# Substitutions in a minibinder against Immunity protein 8

The target is Immunity protein 8 from Paenibacillaceae, possibly a single domain of it.

Target sequence: MLVIKALTKIFEDWGDDIDDFYITYHVDISPKEINGASDLFSFELISPRRLERMVGQGDIIIGRGHIITGDFNEKKLEETLRHIINKCSDGDINKANHNLSKYFRWEMDE

Starting minibinder: NPPRRERTRRWLETRLEQLPEVVEQYAERYEEAREAGDDRRADRFLGLVEKFEAEYDEVRAALAAA

All structures and binding outcomes here come from computation, not from experimental measurement.

Variant 1. P3E is computed to be unfavorable relative to the starting design, which serves as the parent until a variant improves on it. Pro3, in the binder's N-terminal loop, rests against the target's Tyr22 and Met54, whereas glutamate makes no consistent contact. A compact, nonpolar ring probably suits these aromatic and sulfur-containing neighbors better than a flexible, charged side chain does. Pro3 stays.

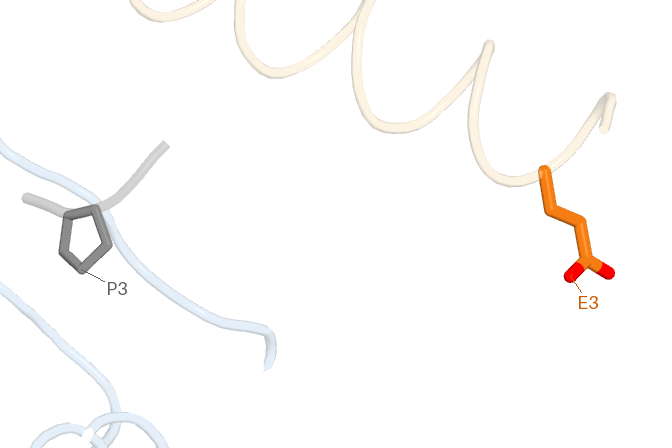
P3E with the old binder overlaid on the new pose, the old side chain in gray and the new in orange; target residues, blue in these close-ups, are too distant to appear here. These views use one predicted model apiece and draw its polar contacts as dashes; the discussion ignores those that don't recur across predictions.

Variant 2. R29E is also computed to be unfavorable. Arg29, in the binder's first helix, hydrogen-bonds to Thr8 on a target strand, and with glutamate the complex can no longer be placed reliably. Glutamate is shorter and can only accept hydrogen bonds, so it may be unable to take over arginine's role. The parent is retained.

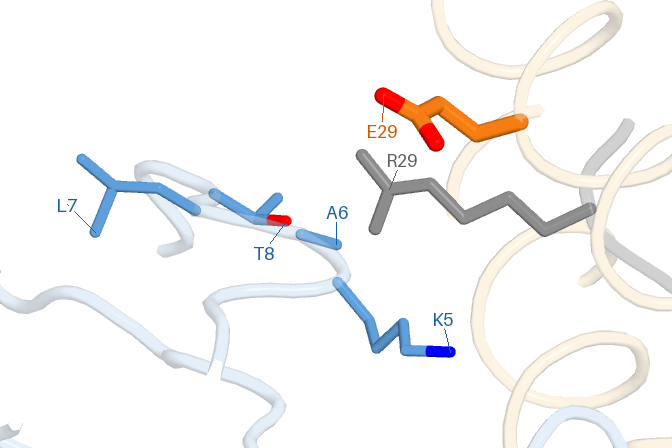
R29E beside the target's Lys5, Ala6, Leu7 and Thr8.

Variant 3. R44K is computed to be neutral. From the binder's second helix, Arg44 forms a salt bridge with the target's Asp28 and hydrogen-bonds to the side chain and backbone of its Ser38. Lysine keeps the charge but finds no lasting partner, and the binder's Pro3 also loses touch with the target's Met54. The contacts do not explain why these losses cost so little, and the substitution is not carried forward.

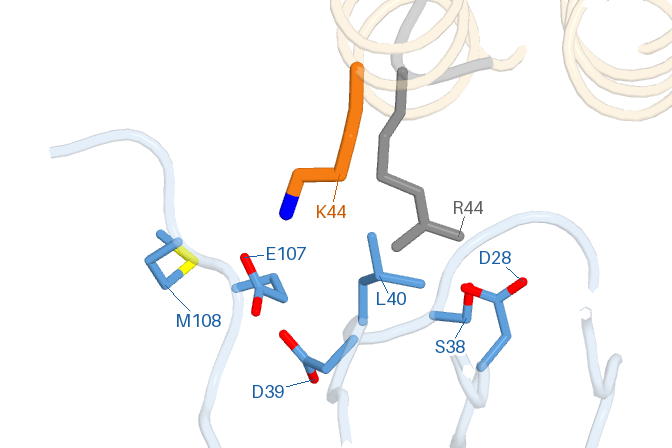
R44K with the target's Asp28, Ser38, Asp39 and Leu40 nearby.

Variant 4. The pair P2Y+V22W is computed to be strongly unfavorable. In the parent, Pro2 of the N-terminal loop lies against the target's Phe11 and Tyr22, and the binder's Val22, in the first helix, meets the target's Ile10. The variant has no dependable binding arrangement. Both substitutions put large aromatic groups where small side chains fit, so crowding is plausible, but the blame cannot be divided between them. Neither is kept.

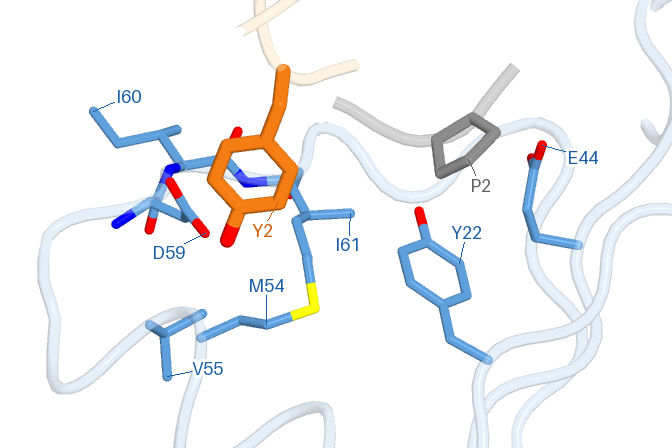
P2Y, with the variant overlaid on the parent's pose, near the target's Tyr22, Glu44, Met54 and Asp59.

Variant 5. For Y26L, the computed effect is unfavorable. Tyr26, in the binder's first helix, does two jobs: it presses against the target's Thr8 and hydrogen-bonds to the target's His26. Leucine is hydrophobic but has neither the ring nor the hydroxyl, and the binder's placement becomes uncertain. Either feature could be the important one, and Tyr26 remains.

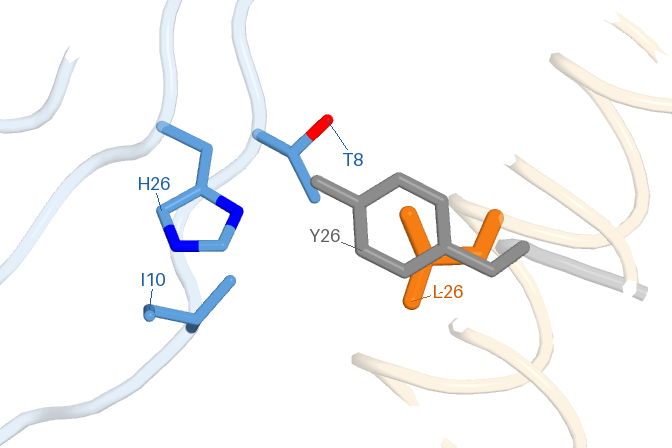
Y26L facing the target's Thr8, Ile10 and His26.

Variant 6. Together, W11M+D38S are computed to be unfavorable. Trp11, in the first helix, lies against the target's Phe11, a contact that methionine does not maintain. In the loop between the binder's helices, Ser38 touches the target's Gly36 just as Asp38 did. The lost aromatic pairing is the more visible change, although the two substitutions are never tested separately. Both are dropped.

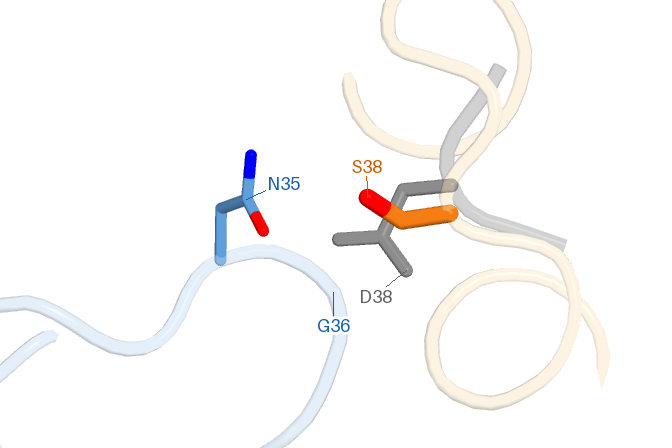
D38S next to the target's Asn35 and Gly36.

Variant 7. R29Y+L48F is computed to be favorable. Where Arg29 hydrogen-bonded to the target's Thr8, Tyr29 sits against the target's Ala6 and hydrogen-bonds to the backbone of its Leu7. In the second helix, Phe48 keeps leucine's contact with the target's Leu40 and also reaches its His26. The binder's Gln25 now meets Thr8 as well. Two like-charge pairs appear, binder Glu21 near target Glu12 and binder Arg41 near target Lys5, without canceling the gain. The new rings probably cover the target's strands more fully, though this comparison cannot apportion the credit. This variant becomes the parent.

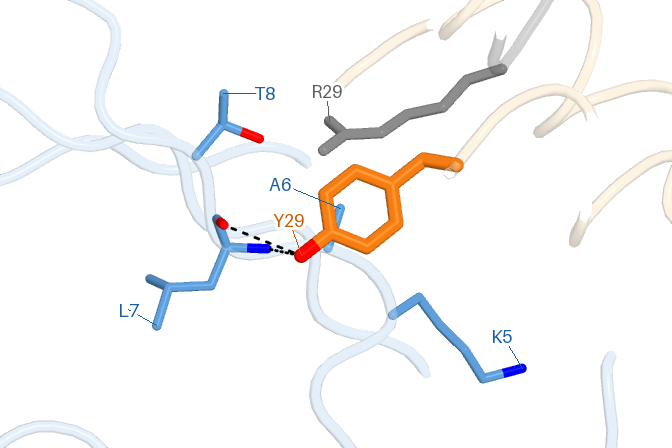
R29Y alongside the target's Lys5, Ala6, Leu7 and Thr8.

Variant 8. On the new parent, V22Y is computed to be strongly unfavorable. The binder's Val22 makes a simple hydrophobic contact with the target's Ile10, and tyrosine in its place leaves the binding geometry unresolved. The likely reading is that there is too little room between helix and strand for a large ring. That would also fit variant 4, which carried tryptophan here. Val22 is kept.

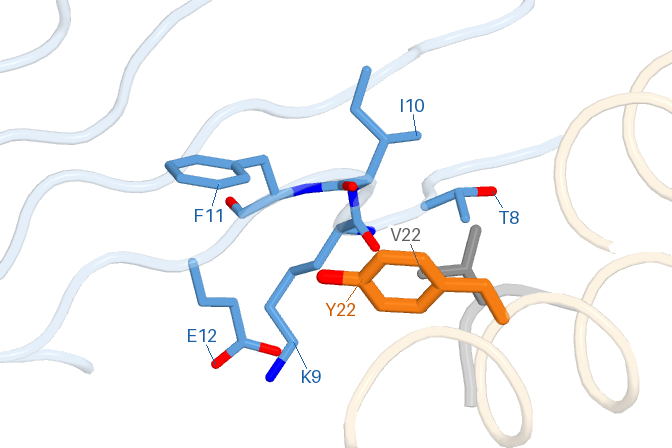
V22Y, overlaid on the parent's pose, near the target's Thr8, Lys9, Ile10, Phe11 and Glu12.

Variant 9. Y29R, which restores the original arginine while keeping Phe48, is computed to be strongly unfavorable. Arg29 returns to the target's Thr8, touching it and hydrogen-bonding to it, but gives up tyrosine's contacts with Ala6 and the Leu7 backbone. The binder shifts: its Gln25 leaves Thr8, its Arg41 meets the target's Ser38, and both like-charge pairs disappear. Relieving those pairs evidently does not make up for the loss. This reversal isolates Tyr29 as important to the parent's predicted binding, and it stays.

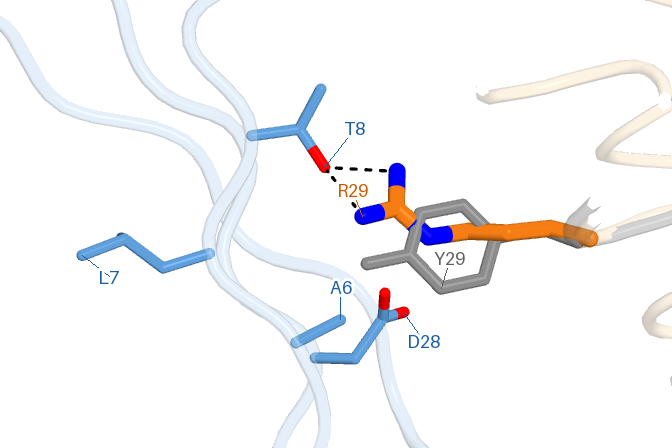
Y29R, with the old binder overlaid on the new pose, near the target's Ala6, Leu7, Thr8 and Asp28.

Variant 10. The computed outcome of Y26V is strongly unfavorable. As with leucine earlier, no trustworthy arrangement emerges once the binder's Tyr26 is gone. Valine is shorter still and cannot reproduce the hydrogen bond to the target's His26, and it may also fall short of Thr8. The two variants suggest that hydrophobicity alone is not enough here, so the parent stands.

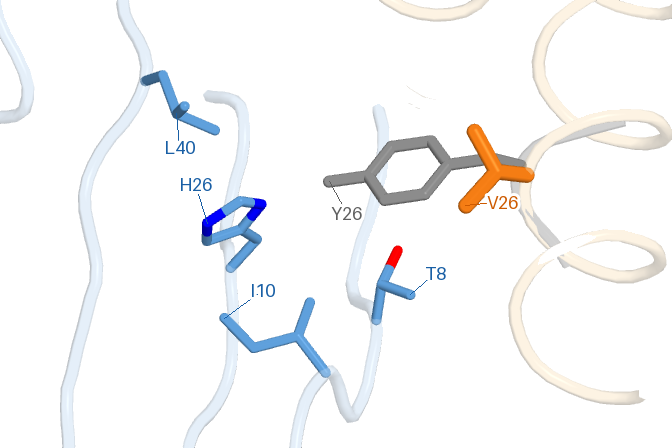
Y26V, overlaid on the parent's pose, opposite the target's Thr8, Ile10, His26 and Leu40.

Variant 11. Q18D is computed to be strongly unfavorable. Gln18, in the first helix, lies against the target's Glu12 and hydrogen-bonds to its backbone, but with aspartate the binder has no well-defined position. Aspartate is shorter, lacks the amide's hydrogen-bond donor and would bring a negative charge next to a glutamate. Any of these could contribute, and Gln18 is retained.

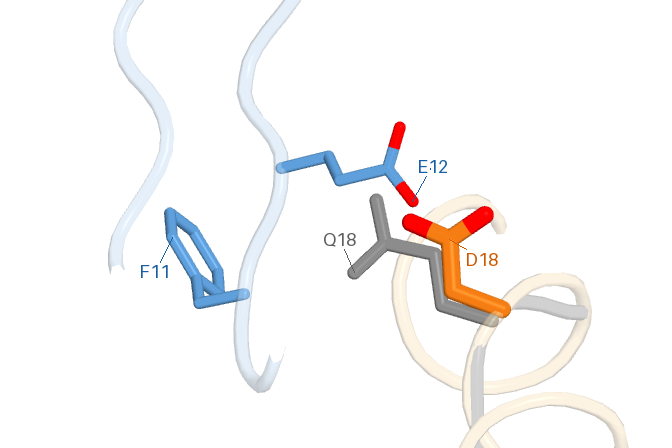
Q18D, overlaid on the parent's pose, beside the target's Phe11 and Glu12.

Variant 12. F52Y, too, is computed to be strongly unfavorable. Phe52, in the second helix, rests against the target's Ile10, and adding just a hydroxyl leaves the complex poorly determined. The ring's tip may occupy a tight, nonpolar space, where a hydroxyl would clash or lose its water without gaining a partner. The parent keeps phenylalanine.

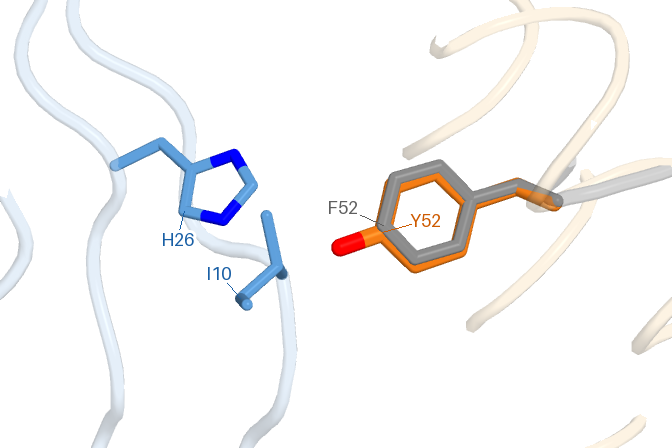
F52Y, overlaid on the parent's pose, near the target's Ile10 and His26.

Variant 13. With Y29F, the computed effect is strongly unfavorable. Phenylalanine retains the ring that Tyr29 sets against the target's Ala6, but lacks the hydroxyl for hydrogen bonding to the Leu7 backbone, and the binder cannot be positioned with confidence. Taken with the arginine and glutamate results, this suggests that the site needs a polar group held at the right distance by a rigid ring. Tyr29 stays.

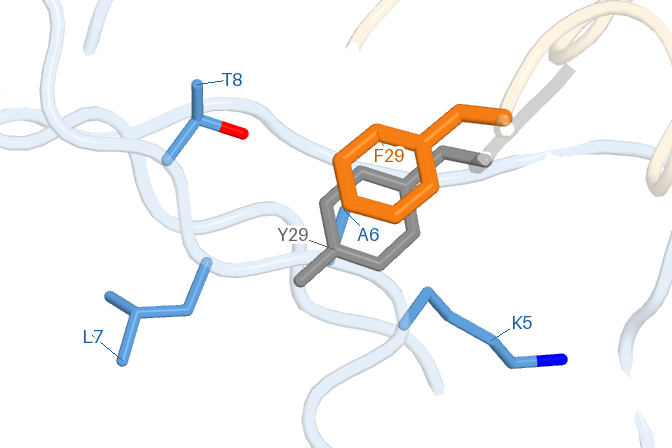
Y29F near the target's Lys5, Ala6, Leu7 and Thr8.

Variant 14. F45E is computed to be strongly unfavorable. Phe45, in the second helix, covers the target's Ala6 and Asp28, while glutamate keeps no regular contact, perhaps because Asp28 repels it. The effects spread along the binder: Tyr29 trades its hydrogen bond to the target's Leu7 backbone for one to Thr8, and Gln25 leaves Thr8. The like-charge pairing of binder Glu21 with target Glu12 disappears, but binder Arg5 approaches target Arg50. The ring at position 45 may therefore help seat its neighbors, and it is retained.

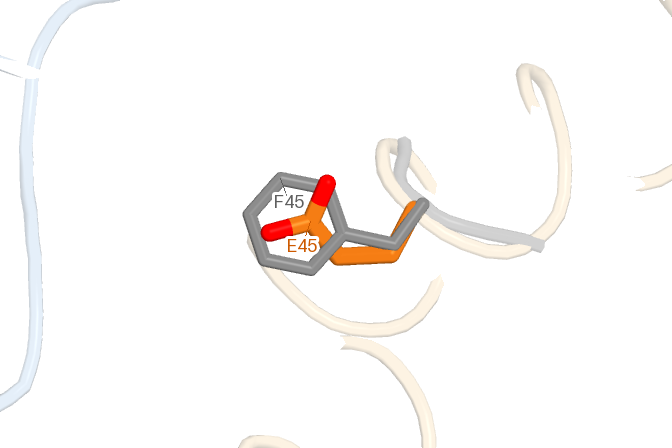
F45E with the old binder overlaid on the new pose, and no target residue near enough to be drawn.

Variant 15. R41W is computed to be about neutral. Arg41, in the second helix, touches the target's Lys5 despite their shared positive charge. Tryptophan removes that pairing and spreads across the target's Lys5, Asp28, Ser30 and Ser38. The binder's Tyr26 gains a hydrogen bond to Asp28, and its Phe45 reaches Lys5. Meanwhile its Arg44 rests against Ser38 but loses the hydrogen bond to that residue's backbone, and its Asn1 loses one to the target's Glu44. Gains and losses may simply balance, showing that a broader contact need not improve predicted binding. Arg41 remains.

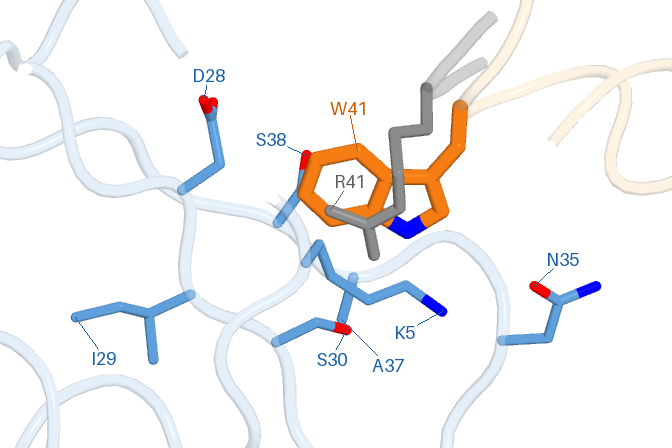
R41W among the target's Lys5, Asp28, Ser30 and Ser38.

Variant 16. R41K is computed to be strongly unfavorable. Lysine keeps the charge that the binder's Arg41 holds near the target's Lys5, yet the variant yields no reliable complex. Charge alone cannot account for this, since both arginine and uncharged tryptophan are tolerated. Those two share a broad, flat end group, which may sit against Lys5 better than a compact ammonium group does. The parent is unchanged.

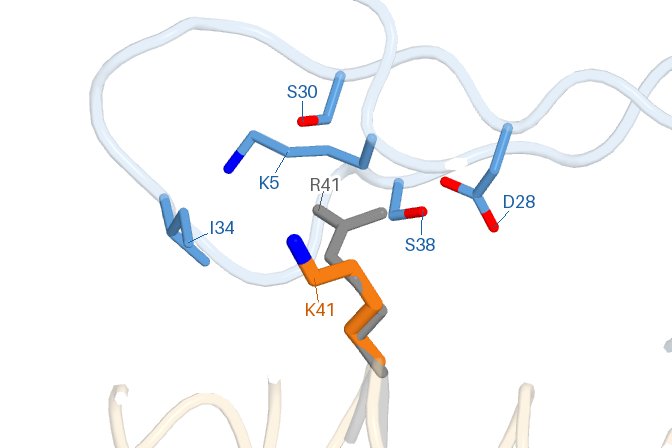
R41K, overlaid on the parent's pose, near the target's Lys5, Asp28, Ser30, Ile34 and Ser38.

Variant 17. For R15M, the computed result is strongly unfavorable. Arg15, in the first helix, lies along the target's Phe11 and hydrogen-bonds to the backbone of its Ile10. With methionine, the binder's position is left in doubt. Methionine offers a long, nonpolar chain but no hydrogen-bond donor or positive charge, which suggests that arginine's polar head matters here. Arg15 is kept.

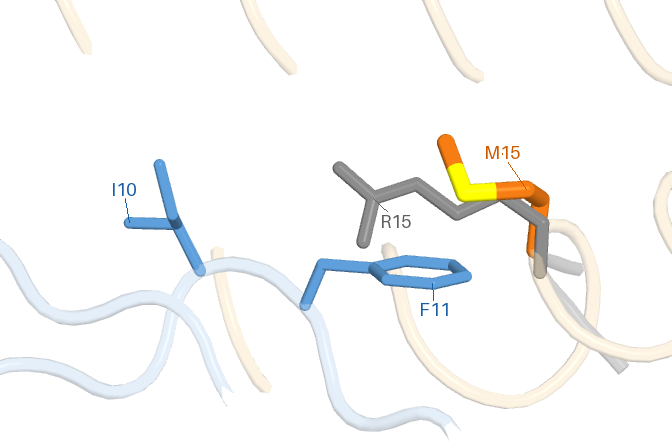
R15M beside the target's Ile10 and Phe11.

Variant 18. R44K, now made on the parent carrying Tyr29 and Phe48, is computed to be favorable. This time lysine preserves the salt bridge to the target's Asp28 and the hydrogen bonds to the side chain and backbone of Ser38, though not the salt bridge Arg44 had also formed with the target's Asp109. At the binder's N-terminus, Pro2 comes to touch the target's Glu44 as Asn1 loses its hydrogen bond there. These contacts do not clearly explain the gain. The contrast with variant 3 does show that a substitution's predicted effect can depend on the surrounding sequence. This variant becomes the parent.

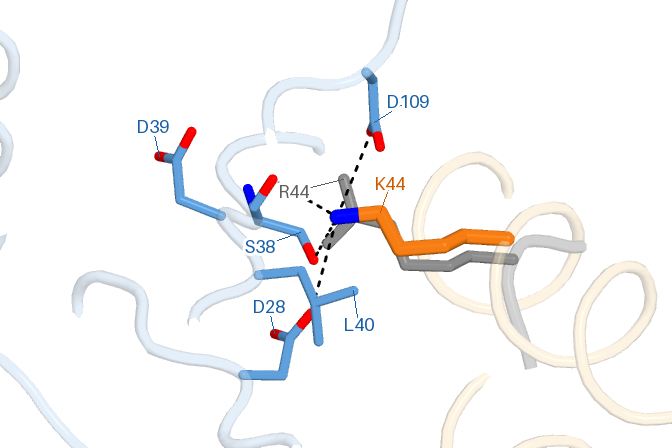
R44K with the target's Asp28, Ser38, Asp39, Leu40 and Asp109.

Variant 19. F45Y is computed to be favorable. Tyr45 keeps phenylalanine's contacts with the target's Ala6 and Asp28 and adds a hydrogen bond to Asp28, the likely source of the gain. The same added hydroxyl fared badly at binder position 52, beside nonpolar Ile10, whereas here a carboxylate is available to receive it. The substitution is carried forward.

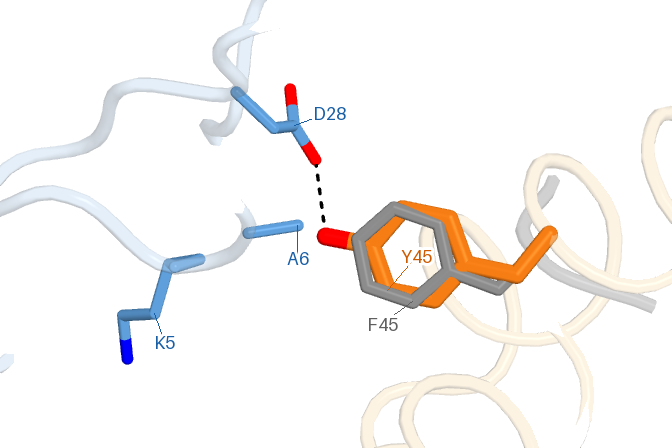
F45Y next to the target's Lys5, Ala6 and Asp28.

The best design is variant 19, which carries R29Y+R44K+F45Y+L48F. Its predicted binding is far better than that of the starting design, and its interface is modeled with confidence.

Final minibinder: NPPRRERTRRWLETRLEQLPEVVEQYAEYYEEAREAGDDRRADKYLGFVEKFEAEYDEVRAALAAA

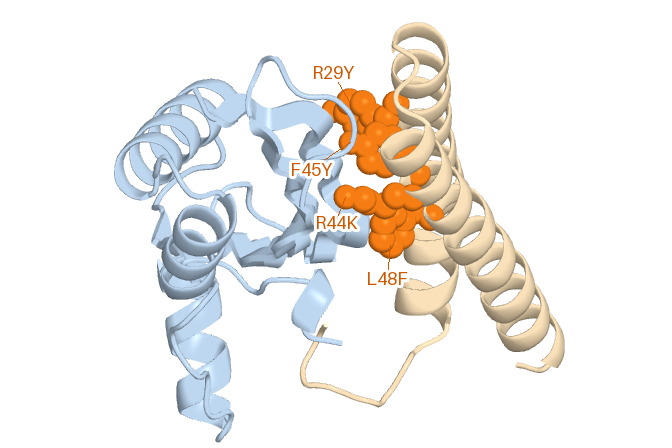
The final complex, with the target in pale blue, the binder in pale orange and the side chains that differ from the start as orange spheres.

The predictions favor a binder that covers the target's strands with aromatic rings and gives its polar groups specific partners. In the first helix, they favor tyrosine at position 29, against the target's Ala6 and bonded to its Leu7 backbone, and tyrosine at 26, reaching the target's Thr8 and His26. Arg15 and Gln18 of the binder supply hydrogen bonds to the target backbone at Ile10 and Glu12. The target's Ile10 is best met by nonpolar side chains, a small valine at 22 and a phenylalanine at 52.

In the second helix, the predictions favor tyrosine at 45 and, with Tyr29 and Phe48 present, lysine at 44, both engaging the target's Asp28. Position 41 accepts the broad end of arginine or tryptophan. The binder's Pro3 is preferred to glutamate beside the target's Met54. Its Phe48, against the target's His26 and Leu40, and Trp11, against Phe11, belong to the modeled interface, though each was changed only as part of a pair.

The predictions argue against acidic side chains at binder positions 3, 18, 29 and 45, a bulky ring at 22, aliphatic replacements at 26, methionine at 15 and lysine at 41. They also call for care with hydroxyls, which are favored at 29 and 45, where the target offers a hydrogen-bond partner, and disfavored at 52, beside the target's Ile10.